# Fitting a nanobody to a bacterial PqqD family protein

The target is a bacterial protein of the PqqD family, possibly a single domain of it. The site in question combines strands, loops and helical surface.

Target sequence: MTTGTKIYEGGRGLGGAQVTVDGQPLDPRFDVRTFSPMGFEWTYEGDAPRQLALALLCDHLGDPARALALTEDFMRRVVAELDNAWMLTSEEIEAALPR

Starting nanobody: QVQLVESGGALVQPGGSLRLSCAASGFTVRDHVMRWYRQAPGKEREWVAGMLKYSDITSYEDSVKGRFTISRDDARNTVYLQMNSLKPEDTAVYYCNVLIDVFYWGQGTQVTVSS

Structure prediction before any mutation:
Amino acid sequence: MTTGTKIYEGGRGLGGAQVTVDGQPLDPRFDVRTFSPMGFEWTYEGDAPRQLALALLCDHLGDPARALALTEDFMRRVVAELDNAWMLTSEEIEAALPR
Amino acid sequence: QVQLVESGGALVQPGGSLRLSCAASGFTVRDHVMRWYRQAPGKEREWVAGMLKYSDITSYEDSVKGRFTISRDDARNTVYLQMNSLKPEDTAVYYCNVLIDVFYWGQGTQVTVSS
């Protein structure tokens, strides 16, 4: 199945960290696992960055079990290395996954 | 004073190859995610390829996968797009892009694939 490119974006405003997928707020997926009830962070390793990694992977993969399994590696390799303003395409997320 | 300057666009026949260059100044390309976009006449600008700043991770839009390759030369602070097996639908202005605080774009380079 071919899906169009999704655009994930994150930035910091006066109201704090904001993350969107195609212009809509990204669901943190606390229903899958809560690493940080306060939401998303990036640029470092930690629980709030784990929450962002989980949310990105859940939305991209559509498979929460697989997203959980990949969260720690994706947090360290991608989320921790993001700049303060960032963008990722769905293809970039896929390319960062193992294999 | 971030600048991106694309070059290498040309008229080529279908099936041909072309390499675009994006010379960067005001920042170090290795330290940022570098991307190529293209805009065909009457269409919105679309993402084509990206290179994450960490290691060898590259990614491509489906229609160019296997035909286009993004790469960089850290010594020259330059990003490349190698385009093989070109098709008429690849005709577009190609742009280099980086997001630091805001999006920075080059002026673009025209690629035309026609008989």
């Amino acid at each position: 199945m071919t899906t169009g490119t999704k655009i994930y974006e994150g930035g910091r405003g006066l109201g704090g960290a904001q993350v969107t997928v195609d212009g809509q707020p990204l669901d943190p997926r606390f229903d899958v696992r809560t690493f940080s009830p306060m939401g998303f962070e990036w640029t470092y390793e930690g629980d709030a960055p784990r929450q962002l990694a989980l949310a990105l992977l859940c939305d991209h993969l559509g498979d929460p079990a697989r997203a959980l399994a990949l969260t720690e590696d994706f947090m360290r390799r991608v989320v921790a290395e993001l700049d303060n303003a960032w963008m990722l395409t769905s293809e970039e997320i896929e390319a960062a996954l193992p294999r | 004073q971030v600048q991106l300057v694309e070059s290498g666009g040309a008229l080529v026949q279908p099936g041909g190859s072309l390499r675009l260059s994006c010379a960067a100044s005001g920042f170090t390309v290795r330290d940022h995610v570098m991307r190529w976009y293209r805009q065909a006449p009457g269409k919105e600008r679309e993402w084509v390829a990206g290179m994450l700043k960490y290691s060898d991770i590259t990614s491509y839009e489906d229609s160019v996968k296997g035909r286009f390759t993004i790469s960089r030369d850290d010594a020259r602070n330059t990003v490349y797009l190698q385009m093989n097996s070109l098709k008429p639908e690849d005709t577009a202005v190609y742009y280099c892009n980086v997001l630091i605080d805001v999006f920075y774009w080059g002026q673009g380079t025209q690629v035309t694939v026609s008989s």

All structures here are predicted, and every change in binding is a computer model's estimate rather than a measurement. Numbering runs sequentially along each chain, not by an antibody scheme. Replacements are always in the binder, mainly in its binding loops, CDR1 to CDR3, and each step builds on the best design so far.

## Serine 55 to glycine, leucine 99 to asparagine, phenylalanine 103 to aspartate

The starting binder cannot be placed reliably on the target, so these residues have no known partners. What comes of trimming CDR2 and making CDR3 more polar?

The calculation disfavors the trio, and the starting design stays. The variant cannot be placed either, so contacts offer no explanation.

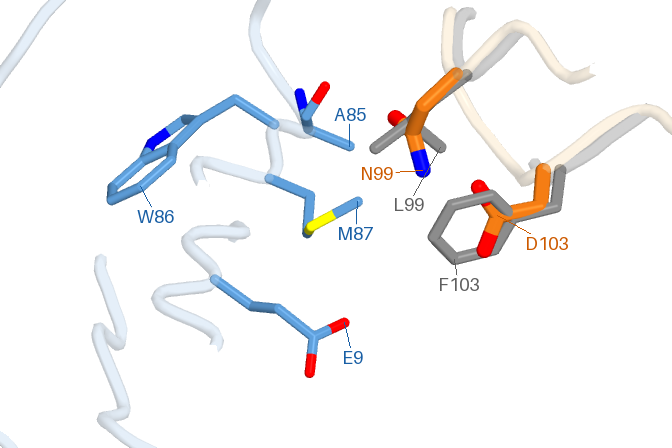
Leucine 99 to asparagine and phenylalanine 103 to aspartate near target Glu9, Ala85, Trp86 and Met87, with old side chains gray, new ones orange and target residues blue. Only one of the repeated predictions is pictured each time, with dashes for its possible hydrogen bonds; the text follows the consensus of the predictions, so the two can differ.

## Tyrosine 54 to arginine, phenylalanine 103 to histidine

Neither aromatic residue has an established contact. How do arginine in CDR2 and histidine in CDR3 compare?

Predicted affinity is much higher, and both are carried forward. The binder now docks in a defined way: Arg54 forms a salt bridge with target Glu81, and His103 grazes target Glu9 and Met87. A positive charge plausibly suits this acidic site, though neither replacement is tested alone.

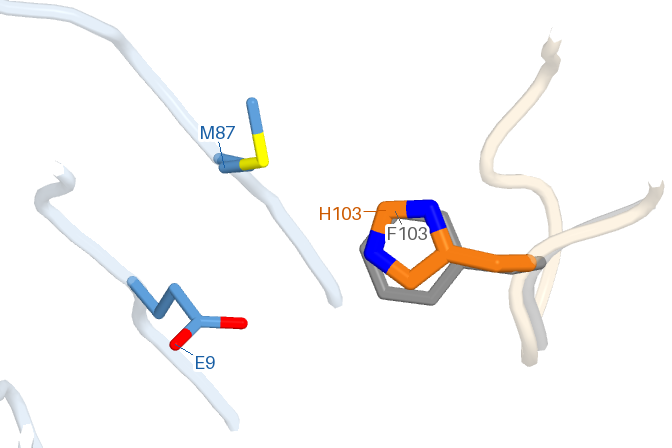
Phenylalanine 103 to histidine beside target Glu9 and Met87.

## Isoleucine 57 to valine, leucine 99 to glycine, valine 102 to glutamate

Binder Ile57 rests on target Ala95, Leu99 lies against target Ala85, Trp86 and Met87, and Val102 has no steady partner. What if the first two shrink and the third becomes acidic?

The variant comes out far behind in the prediction and is dropped. It has no dependable docked position. Lost nonpolar contact and added negative charge could both contribute.

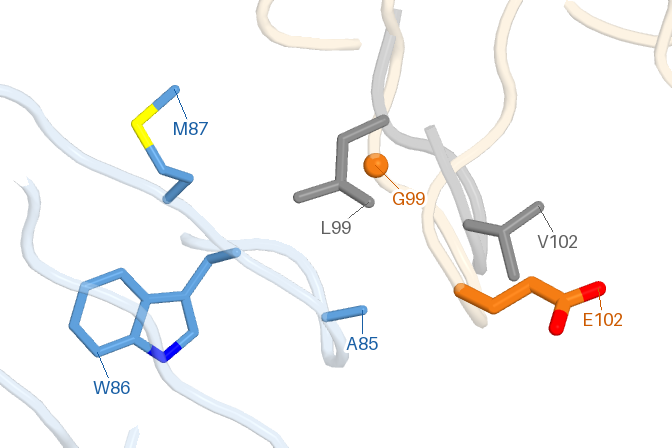
Leucine 99 to glycine and valine 102 to glutamate near target Ala85, Trp86 and Met87.

## Lysine 53 to arginine, serine 59 to valine

Binder Lys53 lies along target Glu81, hydrogen-bonds to its backbone and forms a salt bridge with target Asp83. Ser59 sits against target Glu91 and Glu92. How do arginine and valine fare here?

The pair is predicted to be very harmful and is discarded. Arg53 keeps both polar links but no longer lies along Glu81, while Val59 still meets both glutamates. Binder Leu52 gains contact with target Glu92, but Trp47 loses it, Arg54 loses its salt bridge and Ile57 leaves target Ala95. The bulkier residues may unsettle their neighbors.

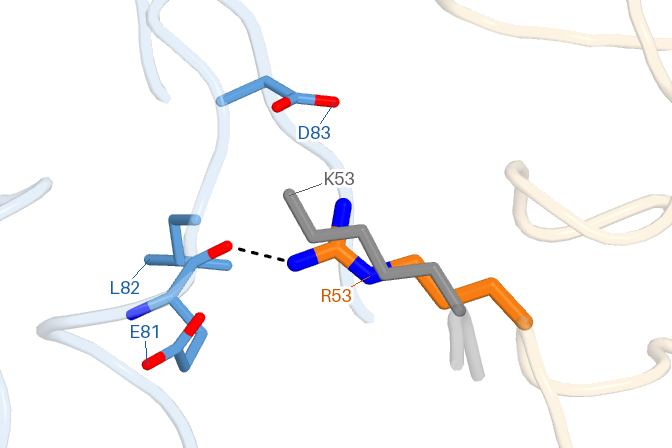
Lysine 53 to arginine beside target Glu81, Leu82 and Asp83.

## Leucine 52 to isoleucine, lysine 53 to tyrosine, aspartate 101 to glutamate

Binder Leu52 brushes target Leu88 and Ala96, Lys53 engages target Glu81 and Asp83, and Asp101 just reaches target Ala85. What follows from two conservative replacements and a tyrosine?

The calculation strongly disfavors them, and none is kept. The binder's position becomes uncertain. Tyrosine cannot make lysine's salt bridge, a likely but unisolated cause.

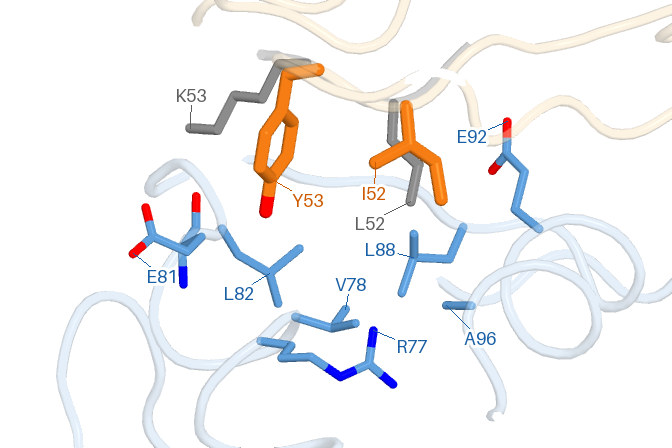
Lysine 53 to tyrosine and leucine 52 to isoleucine near target Glu81, Leu82, Leu88 and Glu92.

## Lysine 53 to arginine, serine 59 to arginine

Binder Lys53 meets target Glu81 and Asp83, and Ser59 meets target Glu91 and Glu92. How do two arginines do among these acids?

Predicted affinity is far lower, so both are rejected. No reliable complex emerges, suggesting that opposite charge is not enough if a side chain fits poorly.

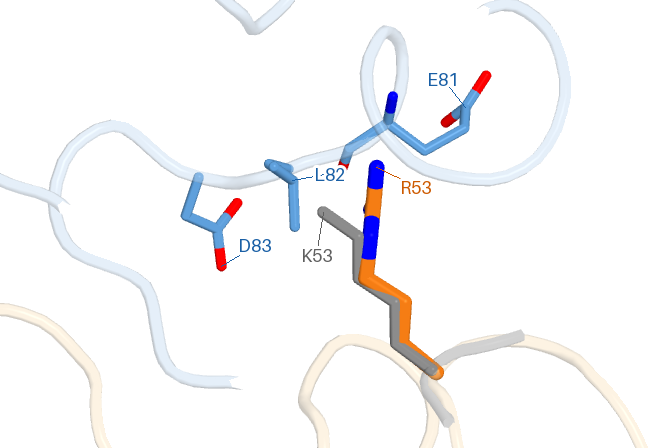
Lysine 53 to arginine near target Glu81, Leu82 and Asp83, with the variant laid onto the earlier pose.

## Leucine 99 to glycine

Binder Leu99 covers target Ala85, Trp86 and Met87. What does removing its side chain do, with nothing else changed?

This replacement is predicted to be very harmful, and leucine stays. Docking becomes unreliable, so this version of the binder apparently depends on leucine's nonpolar contact or its influence on loop shape.

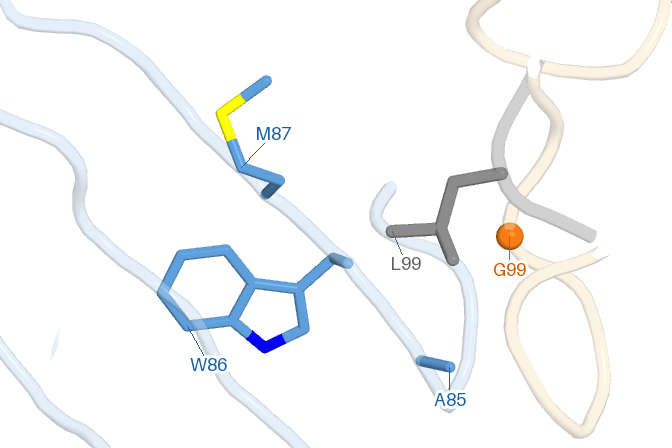
Leucine 99 to glycine beside target Ala85, Trp86 and Met87.

## Serine 59 to tyrosine

Binder Ser59 touches target Glu91 and Glu92. What happens when its hydroxyl is carried on an aromatic ring?

Tyrosine falls far behind in the prediction and is not retained. The model finds no convincing placement, probably because the ring is too large for the space against the target helix.

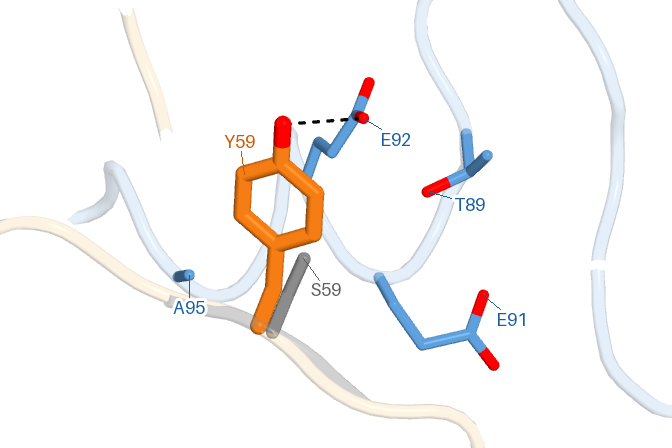
Serine 59 to tyrosine near target Thr89, Glu91, Glu92 and Ala95.

## Valine 33 to asparagine, isoleucine 57 to valine, leucine 99 to glycine

Binder Val33 grazes target Glu92, Ile57 rests on target Ala95, and Leu99 covers target Ala85 to Met87. How does this combination across all three loops fare?

It is favored by the calculation and becomes the best design so far. The binder shifts. Asn33 lightly touches target Met87, Val57 target Ala95, and Gly99 target Asp83 and Ala85. Binder His32 gains a hydrogen bond to Asp83 as Lys53 loses its salt bridge there, and framework Trp47 moves from target Glu91 and Glu92 to Thr5 and Ile7.

This new seating may be why glycine now works. Asn33 distinguishes this trio from the earlier one with Val57 and Gly99, but that one also carried Glu102, so the credit remains shared.

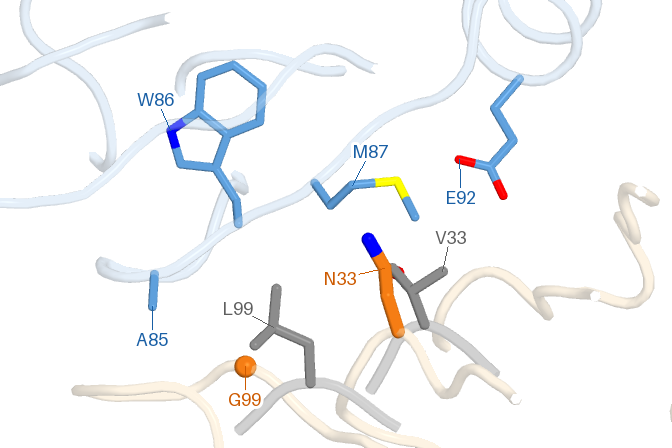
Leucine 99 to glycine and valine 33 to asparagine near target Ala85, Trp86, Met87 and Glu92.

## Arginine 35 to tyrosine

Binder Arg35 lies against target Met87, hydrogen-bonds to its backbone and forms a salt bridge with target Glu92. How does tyrosine compare?

Predicted affinity drops sharply, and arginine stays. Tyr35 keeps both Met87 interactions but cannot form the salt bridge. Hydrogen bonds from binder Ser59 to target Glu92 and from the Tyr60 backbone to target Glu91 also vanish. The charge pair probably steadies this whole patch.

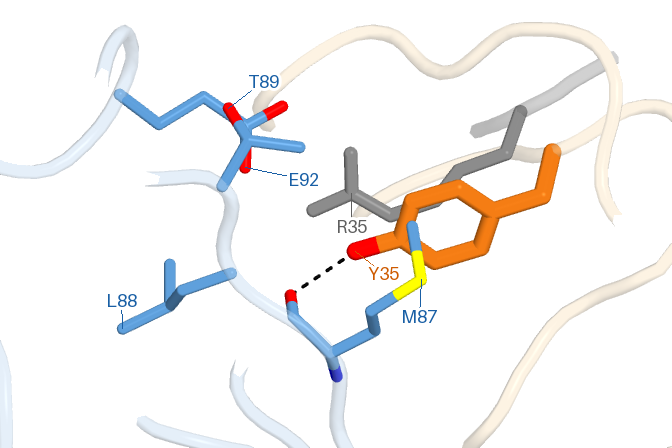
Arginine 35 to tyrosine near target Met87, Leu88, Thr89 and Glu92.

## Arginine 35 to glutamine, leucine 52 to isoleucine, aspartate 101 to alanine

Binder Arg35 links target Met87 and Glu92, Leu52 now leans on Glu92 too, and Asp101 skims target Asn84 and Ala85. What comes of removing both charges and moving leucine's branch?

The set is strongly disfavored by the calculation and is dropped. No clear docking remains. Glutamine, like tyrosine, lacks the charge to pair with Glu92, though the other replacements may contribute.

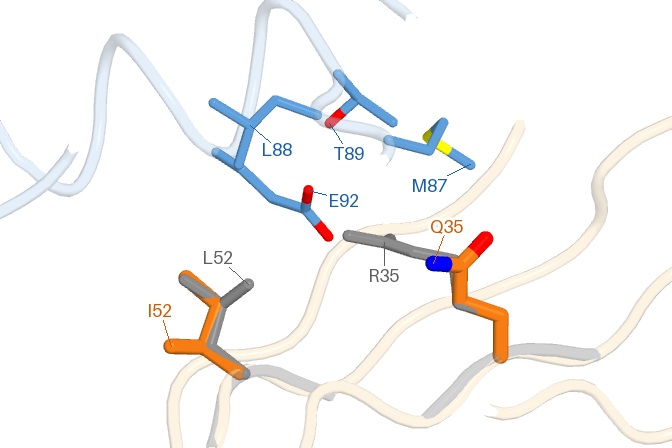
Arginine 35 to glutamine and leucine 52 to isoleucine near target Met87, Leu88, Thr89 and Glu92, with the variant laid onto the earlier pose.

## Threonine 58 to histidine, serine 59 to arginine, valine 102 to lysine

Binder Thr58 brushes target Glu91, Ser59 touches Glu91 and hydrogen-bonds to Glu92, and Val102 grazes target Ala85. How do three larger, more basic residues do?

They come out far behind in the prediction, and none is kept. The binder cannot be positioned with confidence. Crowding at position 59 is again a reasonable suspect.

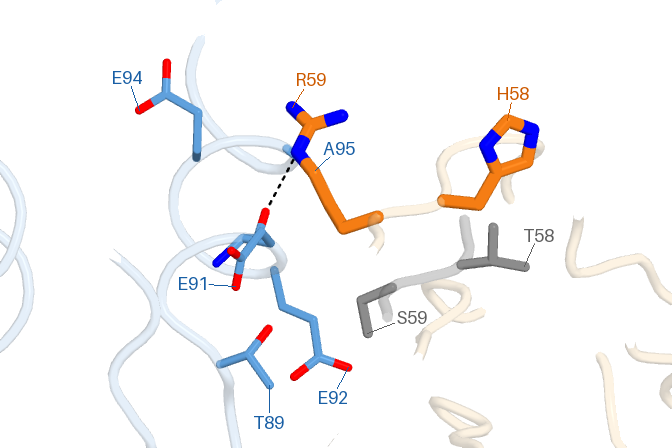
Serine 59 to arginine and threonine 58 to histidine near target Glu91, Glu92, Glu94 and Ala95.

## Valine 102 to methionine, histidine 103 to arginine

Binder Val102 just reaches target Ala85, while His103 now rests on it. What do longer side chains do here?

The calculation rates them very harmful, so both are discarded. The complex loses its defined arrangement. Arginine may not reproduce the ring's fit on Ala85, but the two effects cannot be separated.

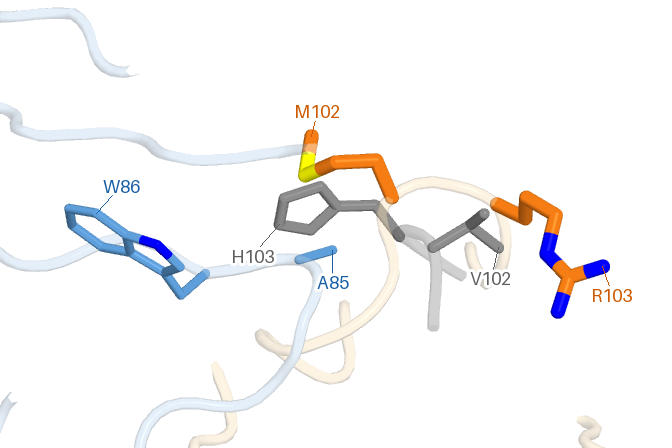
Valine 102 to methionine and histidine 103 to arginine near target Ala85 and Trp86, with the variant laid onto the earlier pose.

## Glycine 99 to leucine

Binder Gly99 makes only light contact with target Asp83 and Ala85. What happens if leucine returns?

Predicted affinity is lower, and glycine stays. Leu99 again covers target Ala85 to Met87, and the binder shifts: Lys53 regains its salt bridge with target Asp83, while Trp47 trades target Thr5, Ile7 and Met87 for Glu91 and Glu92. With Asn33 and Val57 present, glycine seems to permit the better seating, so the preference at 99 depends on the rest of the binder.

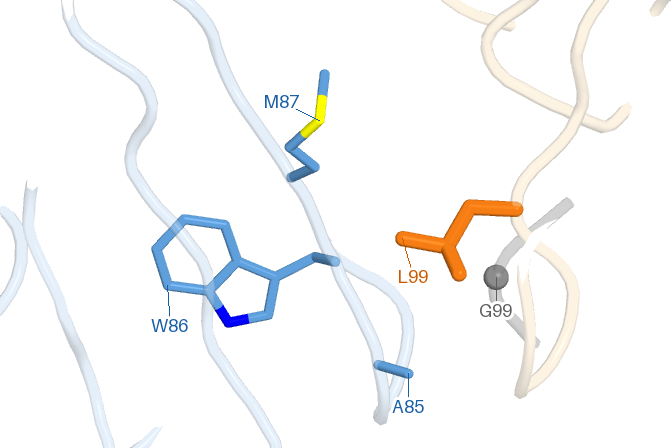
Glycine 99 to leucine beside target Ala85, Trp86 and Met87.

## Arginine 54 to lysine, glycine 99 to proline, valine 102 to glycine

Binder Arg54 pairs with target Glu81, Gly99 skims target Asp83 and Ala85, and Val102 also brushes Ala85. What results from a shorter basic residue and redistributed flexibility in CDR3?

The prediction puts this variant far behind, and it is set aside. Its placement is unresolved. Proline may distort CDR3, although either companion replacement could matter.

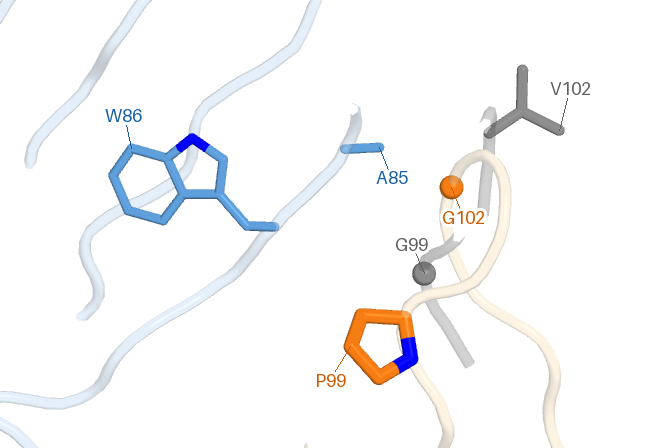
Glycine 99 to proline and valine 102 to glycine near target Ala85 and Trp86.

## Serine 55 to glycine

Binder Ser55 has no steady contact with the target. What does glycine do here on its own?

It is predicted to be helpful and is carried forward. Gly55 has no steady partner either, but binder Val57 now settles onto target Ala95. Glycine's backbone freedom may let CDR2 turn more comfortably.

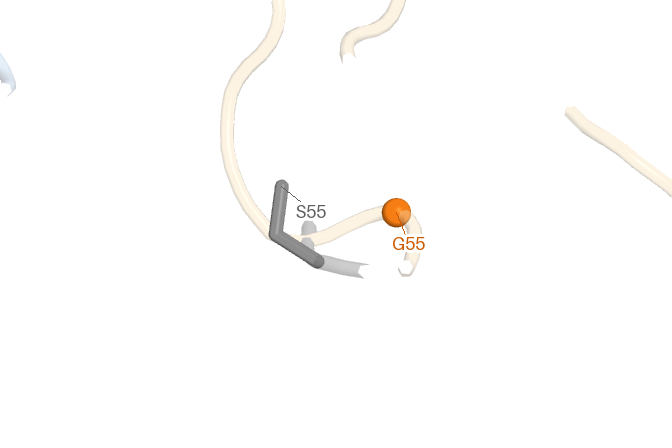
Serine 55 to glycine, with no target residue close enough to be drawn.

## Serine 59 to threonine

Binder Ser59 sits against target Glu91 and Glu92 and hydrogen-bonds to the latter. What difference does one methyl group make?

Threonine is strongly disfavored by the calculation, so serine stays. Thr59 keeps the same contacts, but binder Asp62 now lies close to target Glu91. Repulsion between these acids may contribute, though the contacts hardly explain so large a loss.

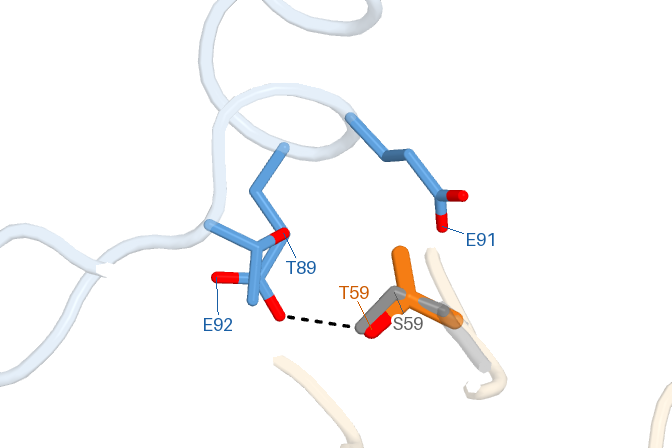
Serine 59 to threonine near target Thr89, Glu91 and Glu92.

## Histidine 32 to arginine, serine 59 to arginine, glycine 99 to asparagine

Binder His32 hydrogen-bonds to target Asp83, Ser59 meets target Glu91 and Glu92, and Gly99 grazes target Asp83 and Ala85. What if all three grow?

Predicted affinity is much lower, and the trio is rejected. No trustworthy docking is found. Bulk at 59 or 99 would fit earlier steps, leaving the effect of Arg32 unknown.

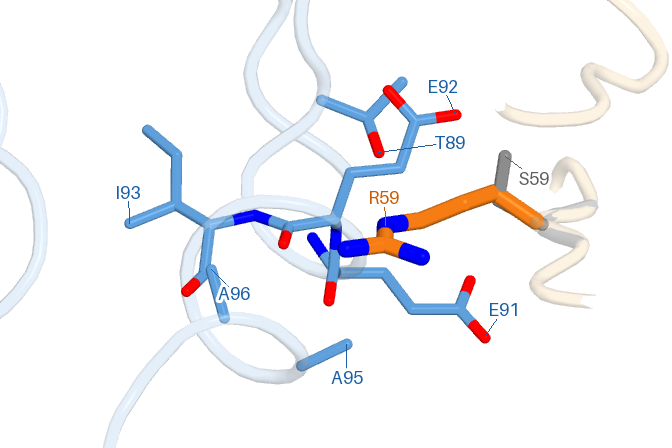
Serine 59 to arginine near target Thr89, Glu91, Glu92 and Ala95, with the variant laid onto the earlier pose.

## Glycine 50 to threonine, lysine 53 to arginine, isoleucine 100 to valine

Binder Gly50 brushes target Glu92. Lys53 lies along target Glu81, with a hydrogen bond to its backbone and now a salt bridge to its side chain. Ile100 forms backbone-to-backbone hydrogen bonds with target Asn84 and Ala85. How do these three replacements fare together?

They are predicted to be very harmful and are not kept. The binder shifts: Thr50 hydrogen-bonds to Glu92, and Arg53 keeps the salt bridge but moves its backbone bond to target Ala80. Binder His32 and Asn33 gain contacts with target Asp83, and Tyr37 with target Met87. However, Val100 loses the backbone pairing, and Trp47 leaves target Thr5, Ile7 and Met87. Those losses apparently outweigh the gains.

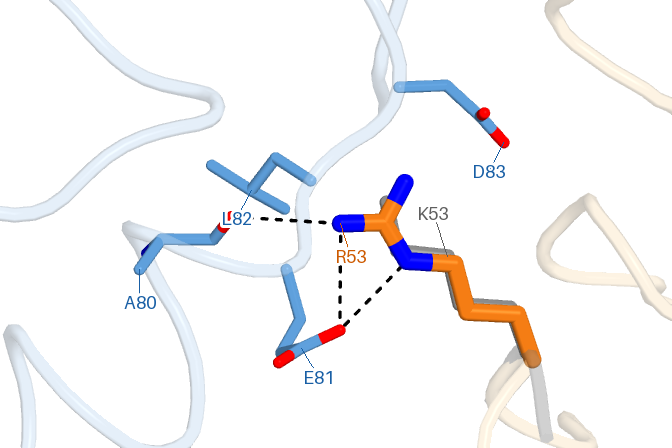
Lysine 53 to arginine near target Ala80, Glu81, Leu82 and Asp83, with the old binder laid onto the new pose.

## What this target wants from a binder

The best design overall carries Asn33, Arg54, Gly55, Val57, Gly99 and His103. It comes out far ahead of the start in the prediction, with a confidently modelled interface.

Its sequence: QVQLVESGGALVQPGGSLRLSCAASGFTVRDHNMRWYRQAPGKEREWVAGMLKRGDVTSYEDSVKGRFTISRDDARNTVYLQMNSLKPEDTAVYYCNVGIDVHYWGQGTQVTVSS

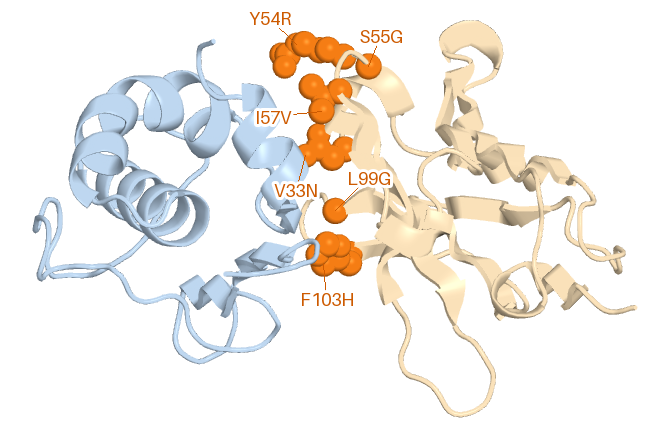
The whole final complex, with the target pale blue, the binder pale orange and side chains that differ from the start as orange spheres.

The predictions favor well-placed positive charges facing the target's acids: binder Arg35 against Glu92, Lys53 against Glu81 and framework Lys65 against Glu91. Only arginine 35 has direct support from a single replacement. Hydrogen bonds join binder His32 to target Asp83, the Tyr60 backbone to target Glu91, and the Ile100 backbone to target Asn84 and Ala85.

Close packing comes from binder Trp47 on target Thr5, Ile7, Met87 and Thr89, Leu52 on target Glu92, Val57 on target Ala95 and His103 on target Ala85. Elsewhere the predictions favor small residues: serine at 59, glycine at 55 and, alongside Asn33 and Val57, glycine at 99.

They disfavor losing the charge at 35 and enlarging serine 59, even to threonine. Every variant that replaces lysine 53 also falls behind, though always with other changes present. In these models, added positive charge or extra contacts do not make up for a disturbed fit.